# Single replacements in a minibinder against phosphoheptose isomerase

The target, a bacterial phosphoheptose isomerase: MKIYVDIDGTICHTVHDEGQWNYKECTPMMDRIAYINKLYDQGHTIVYWTARGSSTPDNKERIARLTEMTKNHLKEWGAKHHDLSVGEKPDYDLYIDDKSINCNSFFMAINKIDSEDKAGTPS

The starting binder, 82 residues long: QTEQDYINGGLLALADRYRHGRLDTRDEAQMRAIARAGIERFQAENPGSKLKVMDDPAEADRVIEQAVRDAHIIIRTHRSAQ

Computed backbone of the complex, before any changes:
């Protein structure tokens, strides 16, 4: 499959100060990243698709800085991917689509499927 | 509680049946029944919620269908990772 994955609020907790995203202050969700890496290792096409920089579409210098910052985050977290898109994702409030799923619902259900109901299971 | 919380109730019920090998993903009537049961359980467990999805048949049907659609996406993805 070709899979597009959001970043902020999806695979990391990103600080949101006074209505502004602080992309320098993000903490990775390593369990989510590990599952996306599993999909990558199974031969799926993984594209990280972020709205970072989309509020300033004509500011190519800001988009370049945010692209470099985002590449460094993904590298630091070990997040495997084929492509990264920065500054091209619309900054929408709501996305209605037949091929979309809420990230929290997705990982919650995957964790339920993969869970084992045993005493003493390592976690 | 939000509409998404209700969808998640149905989705978790479907995921639980799938993990135990008791879900036939070709049986849409079964999937809807399982989702309905999960959503009804969520509503019953949240009596203080102002949103009562299952009290409106049209809203209930929409939420059930969304939970089933999300389950198909998740199960297809999970099978492809095996």
């Amino acid at each position: 499959m070709k899979i597009y994955v959001d970043i902020d609020g999806t695979i990391c907790h990103t600080v949101h100060d006074e209505g502004q995203w602080n992309y320098k202050e993000c903490t990775p969700m390593m369990d989510r990243i590990a599952y996306i890496n599993k999909l990558y290792d199974q031969g799926h096409t993984i594209v990280y698709w972020t709205a970072r920089g989309s509020s300033t579409p004509d500011n190519k210098e800001r988009i370049a800085r945010l692209t470099e910052m985002t590449k460094n985050h993904l590298k630091e977290w070990g997040a495997k991917h084929h492509d990264l898109s920065v500054g091209e994702k619309p900054d929408y409030d709501l996305y209605i689509d037949d091929k979309s799923i809420n990230c929290n619902s997705f990982f919650m259900a995957i964790n339920k499927i993969d869970s084992e109901d045993k005493a003493g299971t390592p976690s | 509680q939000t509409e998404q919380d209700y969808i998640n109730g149905g989705l978790l019920a479907l995921a639980d049946r799938y993990r135990h090998g008791r879900l036939d993903t070709r049986d849409e009537a079964q999937m809807r029944a399982i989702a309905r049961a999960g959503i009804e359980r969520f509503q019953a467990e949240n009596p203080g919620s102002k949103l009562k999805v299952m009290d409106d048949p049209a809203e209930a049907d929409r939420v059930i269908e969304q939970a089933v659609r999300d389950a198909h996406i998740i199960i297809r993805t999970h099978r492809s990772a095996q």

The site centres on a target helix running from S105 to D114, its flanking loops, and a neighbouring patch around M1, L39 and H44. Binder helix 1 lies along target S105, M108, A109, K112 and I113 and reaches S115 and D117. Binder helix 3 covers target I101, F106, I110 and D114, then extends over the neighbouring patch.

All structures and binding effects here come from computation rather than measurement. Each design makes one replacement in the reference, the best design so far, which at first is the starting binder.

## R19M

Binder R19, in helix 1, rests against target K112 and I113, hydrogen-bonds to S115 and forms a salt bridge with D117. Is the R19M design predicted to bind more tightly than the reference?

No, less tightly. The binder cannot be placed reliably on the target, so its new contacts are unknown. Methionine lacks arginine's charge and hydrogen-bond donors, which probably matters beside this polar loop.

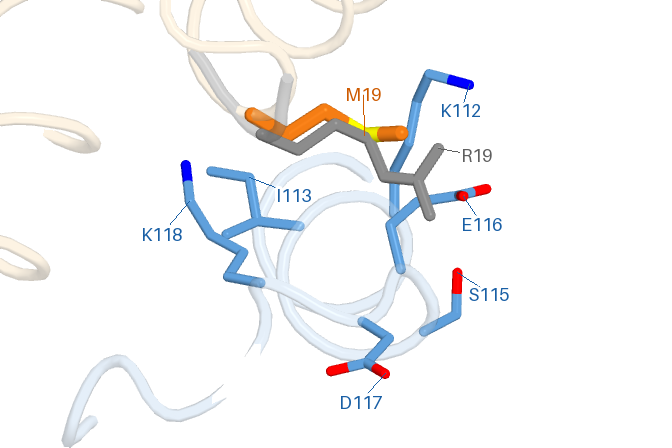
R19M beside target K112, I113, S115 and D117, with the old side chain in gray, the new one in orange and target residues in blue. In every panel, a dashed line is a polar contact in that particular model; the description keeps to bonds found in a majority of the models.

## L12K

Binder L12, in helix 1, lies against target M108 and K112. Is predicted binding better after L12K, or not?

Not better; it is about unchanged. Lysine keeps the contact with target M108 but loses K112, while binder N8 settles against target S105. Lysine's long carbon chain may stand in for much of the leucine.

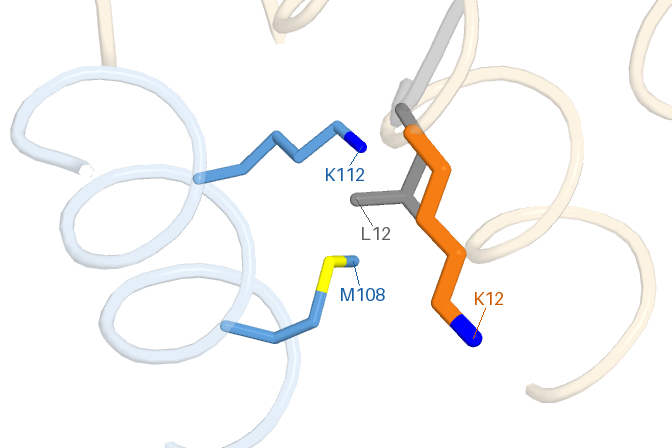
L12K with target M108 and K112.

## D16E

Binder D16, in helix 1, touches target K112 and forms a salt bridge with it. Is D16E a predicted upgrade?

No, more of a sidegrade. Glutamate preserves both interactions, and elsewhere binder R76 meets target M1. The flexible target lysine seems able to pair with an acid of either length.

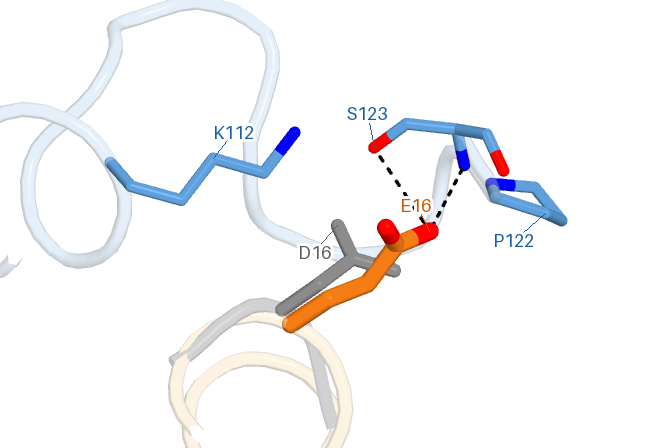
D16E with target K112, P122 and S123.

## A81T

Binder A81, at the end of helix 3, only grazes target Y35, K38, L39 and Q42. Could A81T cost the binder some of its grip?

No, the modelled grip stays much as before. Threonine presses against target K38 and L39, but the backbone of binder S80 loses its hydrogen bond to target H44. The gain and loss may cancel.

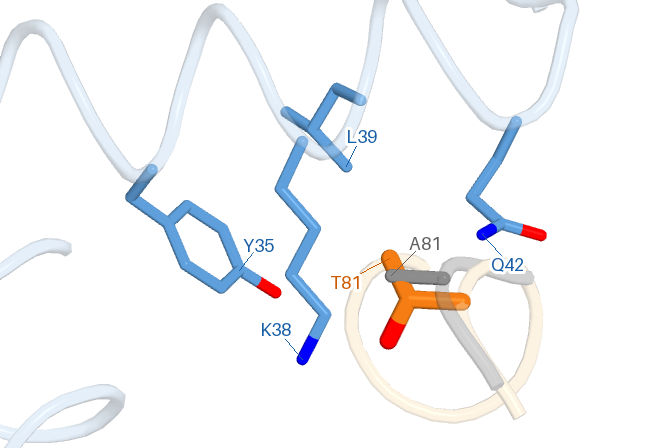
A81T with target Y35, K38, L39 and Q42.

## A15T

Binder A15, in helix 1, nestles against target A109, K112 and I113. Would a colleague be justified in expecting A15T to bind more poorly than the reference?

Yes, the prediction agrees. No dependable bound arrangement emerges, so contacts cannot supply the reason. Plausibly, threonine's branched side chain is too bulky where the helices approach closely, and it also favors a helix less than alanine does.

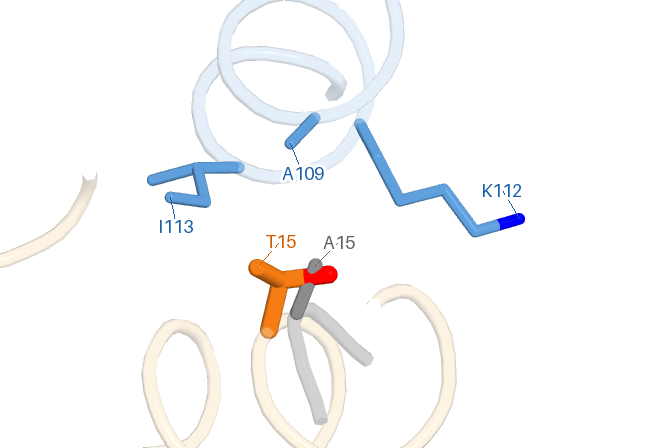
A15T with target A109, K112 and I113.

## R19K

Binder R19 touches target K112 and I113, hydrogen-bonds to S115 and pairs with D117. Is the R19K design expected to bind more tightly than the reference?

Yes, more tightly, and R19K is carried forward. Lysine hydrogen-bonds to the backbone of target K112 and S115 and to the S115 side chain, while still leaning on I113. The D117 salt bridge is absent from this model. The compact charged tip may fit the backbone oxygens at the end of the target helix better than arginine's broad one.

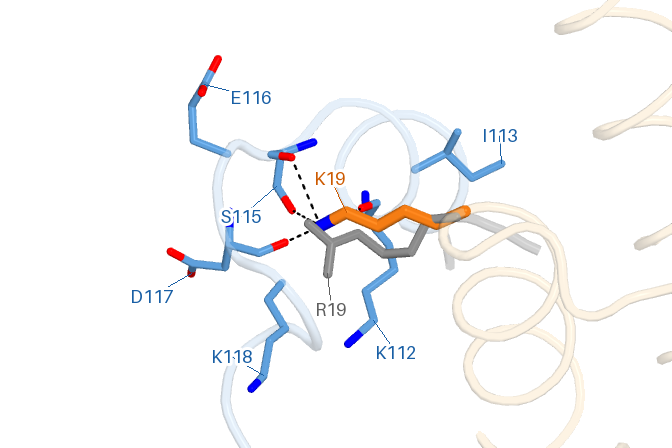
R19K with target K112, I113, S115 and D117.

## S80A

Binder S80, in helix 3, hydrogen-bonds to target H44 through both backbone and side chain. Is computed binding better after S80A, or not?

Better, yes, so S80A joins R19K in the reference. Alanine keeps the backbone bond and sits against target M1 and H44. Binder A81 gains contact with target L39, while binder T77 loses target M1. The hydroxyl appears dispensable, and alanine may help through nonpolar contact and a steadier helix end.

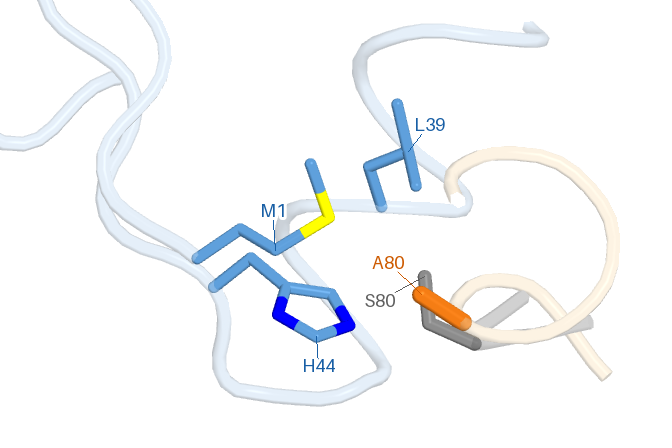
S80A with target M1, L39 and H44.

## R22Q

Binder R22, in a loop, touches target P122 and hydrogen-bonds to its backbone. Is R22Q an upgrade in predicted binding?

No, it comes out about level. Glutamine makes no lasting contact with the target. P122 lies near the end of the target chain, which may be too mobile to offer a useful hold.

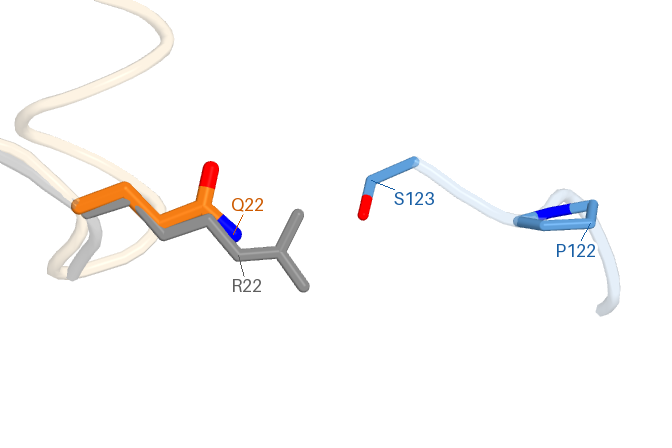
R22Q with target P122 and S123.

## L11Y

Binder L11, in helix 1, lies against target S105 and A109 in the reference. Could L11Y cost the binder some of its grip?

Yes, the predicted grip loosens greatly. Tyrosine keeps those contacts and adds hydrogen bonds to the backbone and side chain of target S105. Binder L12 and H20 gain contact with target A109 and D117 respectively, while binder I74 loses target I110. These contacts hardly explain so large a drop, though the bulky ring may disturb how the helices seat.

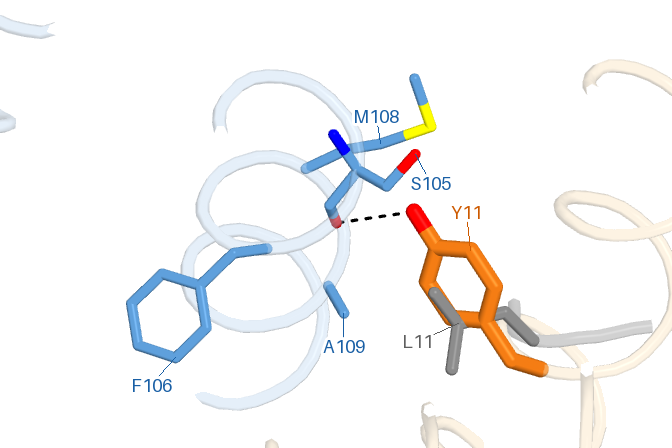
L11Y with target S105, F106, M108 and A109.

## S49D

Binder S49 sits in a loop with no regular target contact. Is it true that S49D is predicted to bind more poorly than the reference?

No, predicted binding is comparable. Aspartate also stays clear of the target, so its added charge probably just faces water.

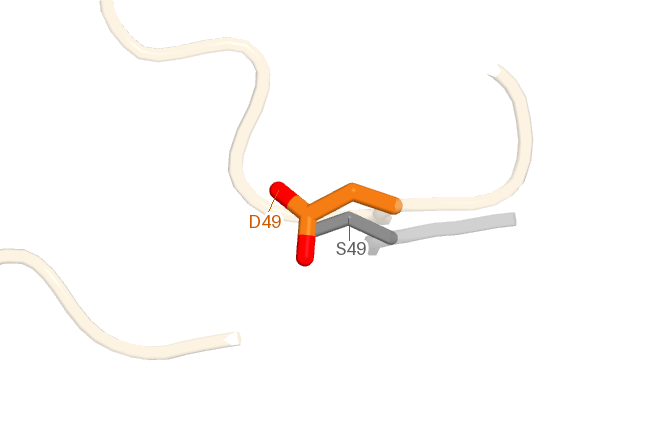
S49D, with no target residue near enough to draw.

## H78Y

Binder H78, in helix 3, rests on target I110 and I113 and hydrogen-bonds to D114. Is the H78Y design modelled to bind more tightly than the reference?

No, less tightly. Tyrosine retains these interactions and also presses on target D114. Binder A15 gains contact with target K112, but binder K19 loses its bond to that residue's backbone. The longer side chain may shift the binder enough to disturb helix 1.

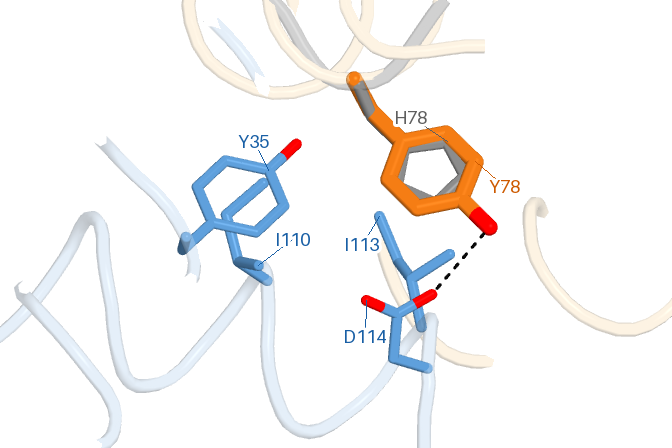
H78Y with target I110, I113 and D114.

## A81L

Binder A81 now sits against target Y35, K38 and L39. Is predicted binding better after A81L, or not?

It is worse. Leucine reaches the same target residues, while binder H78 loses contact with target I110. Since threonine is tolerated in an earlier reference, the patch may accept a little extra bulk, with leucine large enough to lever helix 3 away.

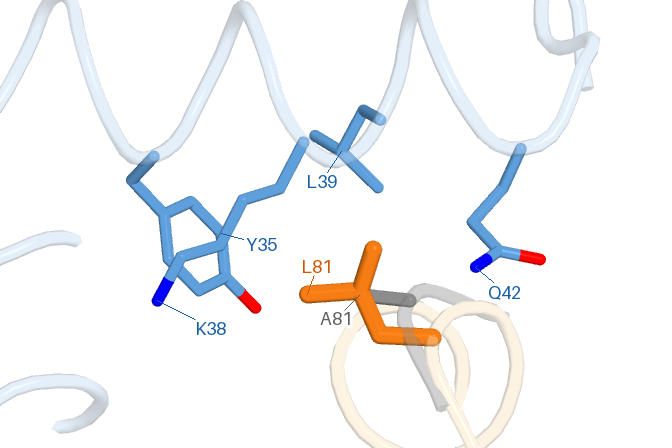
A81L with target Y35, K38, L39 and Q42.

## Y18S

Binder Y18, in helix 1, leans on target I113. Is Y18S a predicted upgrade?

No, a large downgrade. Serine has no steady hold on the target. Binder L11 also loses target S105 and A109, and binder K19 loses its backbone partner at target K112, although binder A15 gains contact there. The ring probably both shields I113 from water and helps position the whole helix.

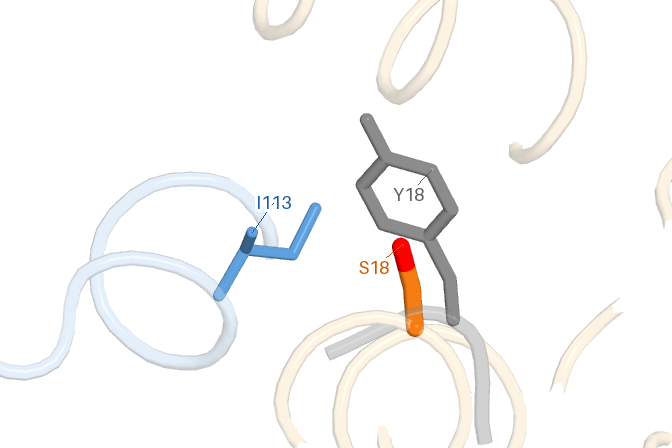
Y18S with target I113.

## I74V

Binder I74, in helix 3, sits among target I101, F106, A109 and I110. Could I74V cost the binder some of its grip?

No, the computed grip tightens, and I74V enters the reference. Valine gives up target I101 but keeps the others, and binder A15 gains contact with target K112. Removing one carbon may let the binder settle more comfortably while still covering this hydrophobic patch.

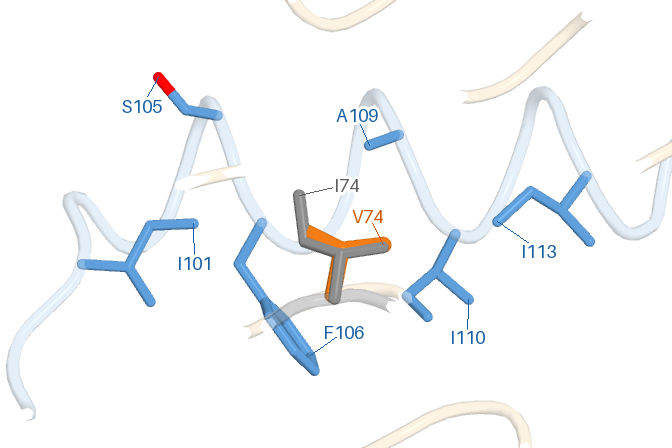
I74V with target I101, F106, A109 and I110.

## E65A

Binder E65, in helix 3, has no persistent target contact. Suppose a colleague expects E65A to bind more poorly than the reference: does the prediction agree?

No, predicted binding is comparable. Alanine does not engage the target either, which suggests that this charge contributes little to the interface.

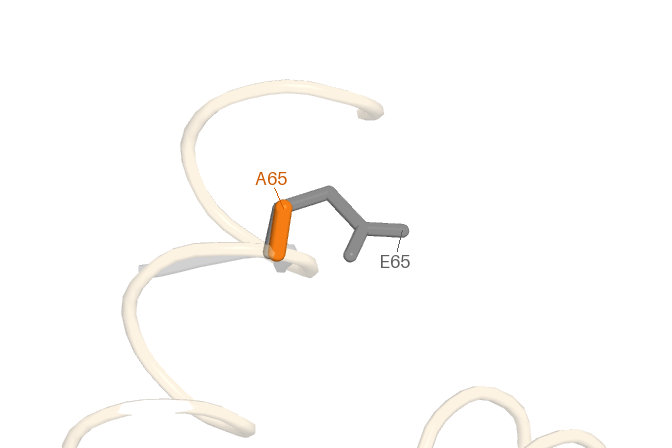
E65A, with no target residue close enough to show.

## K19H

In the current reference, binder K19 hydrogen-bonds to target K112 and S115, touches I113 and also forms a salt bridge with D117. Is the K19H design predicted to bind more tightly?

No, less tightly. Histidine keeps the contact with target I113 and bonds to its backbone and to the S115 side chain, but loses the salt bridge and lysine's backbone partners. Binder H20 loses its bond to target D117, and binder R76 leaves target M1. A shorter, mostly neutral ring seems a poor substitute for a flexible positive group.

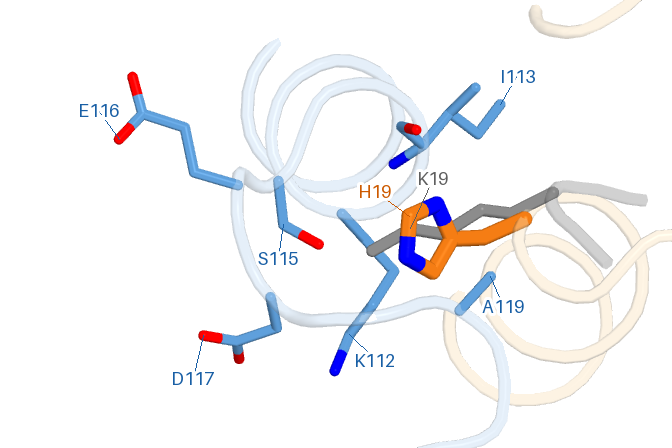
K19H with target K112, I113, S115 and D117.

## H78R

Binder H78 lies over target I110 and I113 while hydrogen-bonding to D114. Is modelled binding better after H78R, or not?

Not better, but worse. Arginine still touches both isoleucines and forms a salt bridge with target D114, yet binder K19 loses its bond to the backbone of target K112. Tyrosine brings the same loss, suggesting that histidine's compact size matters more here than charge pairing.

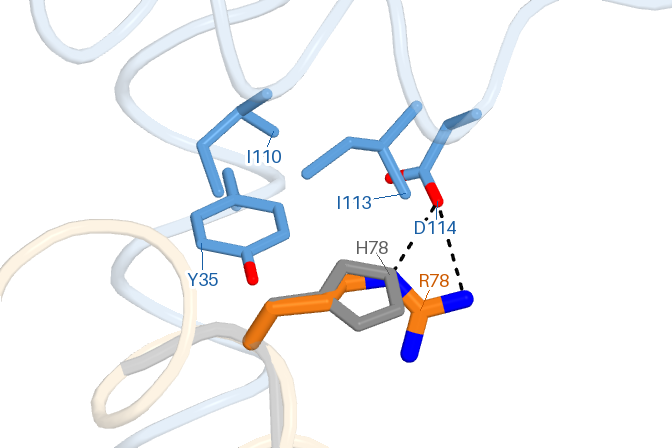
H78R with target I110, I113 and D114.

## K19V

Binder K19 rests on target I113 and makes polar links to K112, S115 and D117. Is K19V an upgrade in predicted binding?

No, a downgrade. Valine touches target I113, E116 and D117 without hydrogen bonds or a salt bridge. Binder A15 and H78 lose contact with target K112 and I110 respectively, binder H20 loses its bond to target D117, and binder D16 comes near the like charge of target E116. As with methionine, a nonpolar side chain probably leaves the loop's oxygens without a partner.

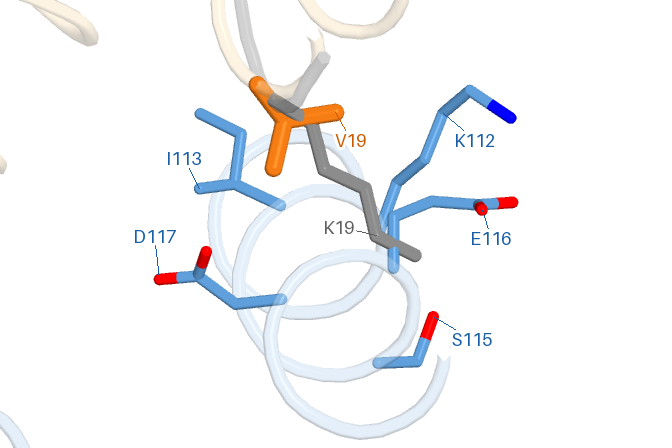
K19V with target I113, S115, E116 and D117.

## R19K + S80A + I74V

The best design overall carries R19K + S80A + I74V. It is predicted to bind far better than the starting binder, and its interface is modelled with confidence.

Its sequence: QTEQDYINGGLLALADRYKHGRLDTRDEAQMRAIARAGIERFQAENPGSKLKVMDDPAEADRVIEQAVRDAHIVIRTHRAAQ

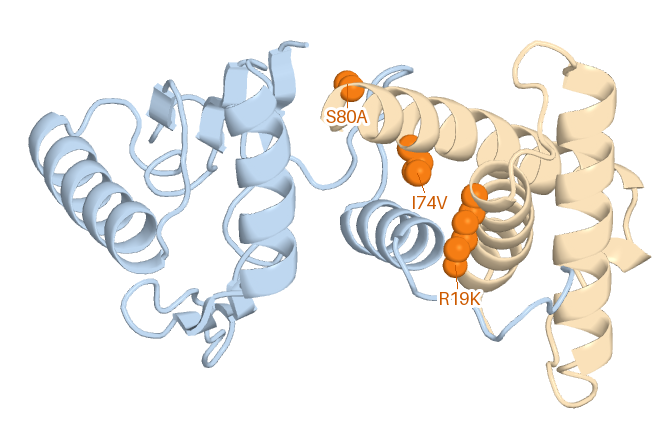
The whole final complex, with the target in pale blue, the binder in pale orange and the side chains of R19K + S80A + I74V as orange spheres.

## What this target wants from a binder

The predictions favor closely fitted side chains around target F106, A109, I110 and I113, with polar partners at the edges. On binder helix 1, that means leucine at 11, a small alanine at 15 and the ring of Y18 over target I113. Binder position 19 does best with lysine, whose positive tip meets the target's backbone oxygens, S115 and D117. Either acid at binder position 16 can pair with target K112.

On binder helix 3, the predictions favor valine at 74 on the hydrophobic patch, histidine at 78 beside target D114, alanine at 80 against target H44, and a small residue at 81. Binder positions 12, 22, 49 and 65 tolerate the replacements tried, without benefit.

Above all, the predictions advise against tyrosine at binder position 11 and serine at 18. They also disfavor neutral residues at 19 and extra bulk at 15 or 78, or as much as leucine at 81. At this site, an added hydrogen bond or salt bridge seems to count for less than a side chain of the size that fits.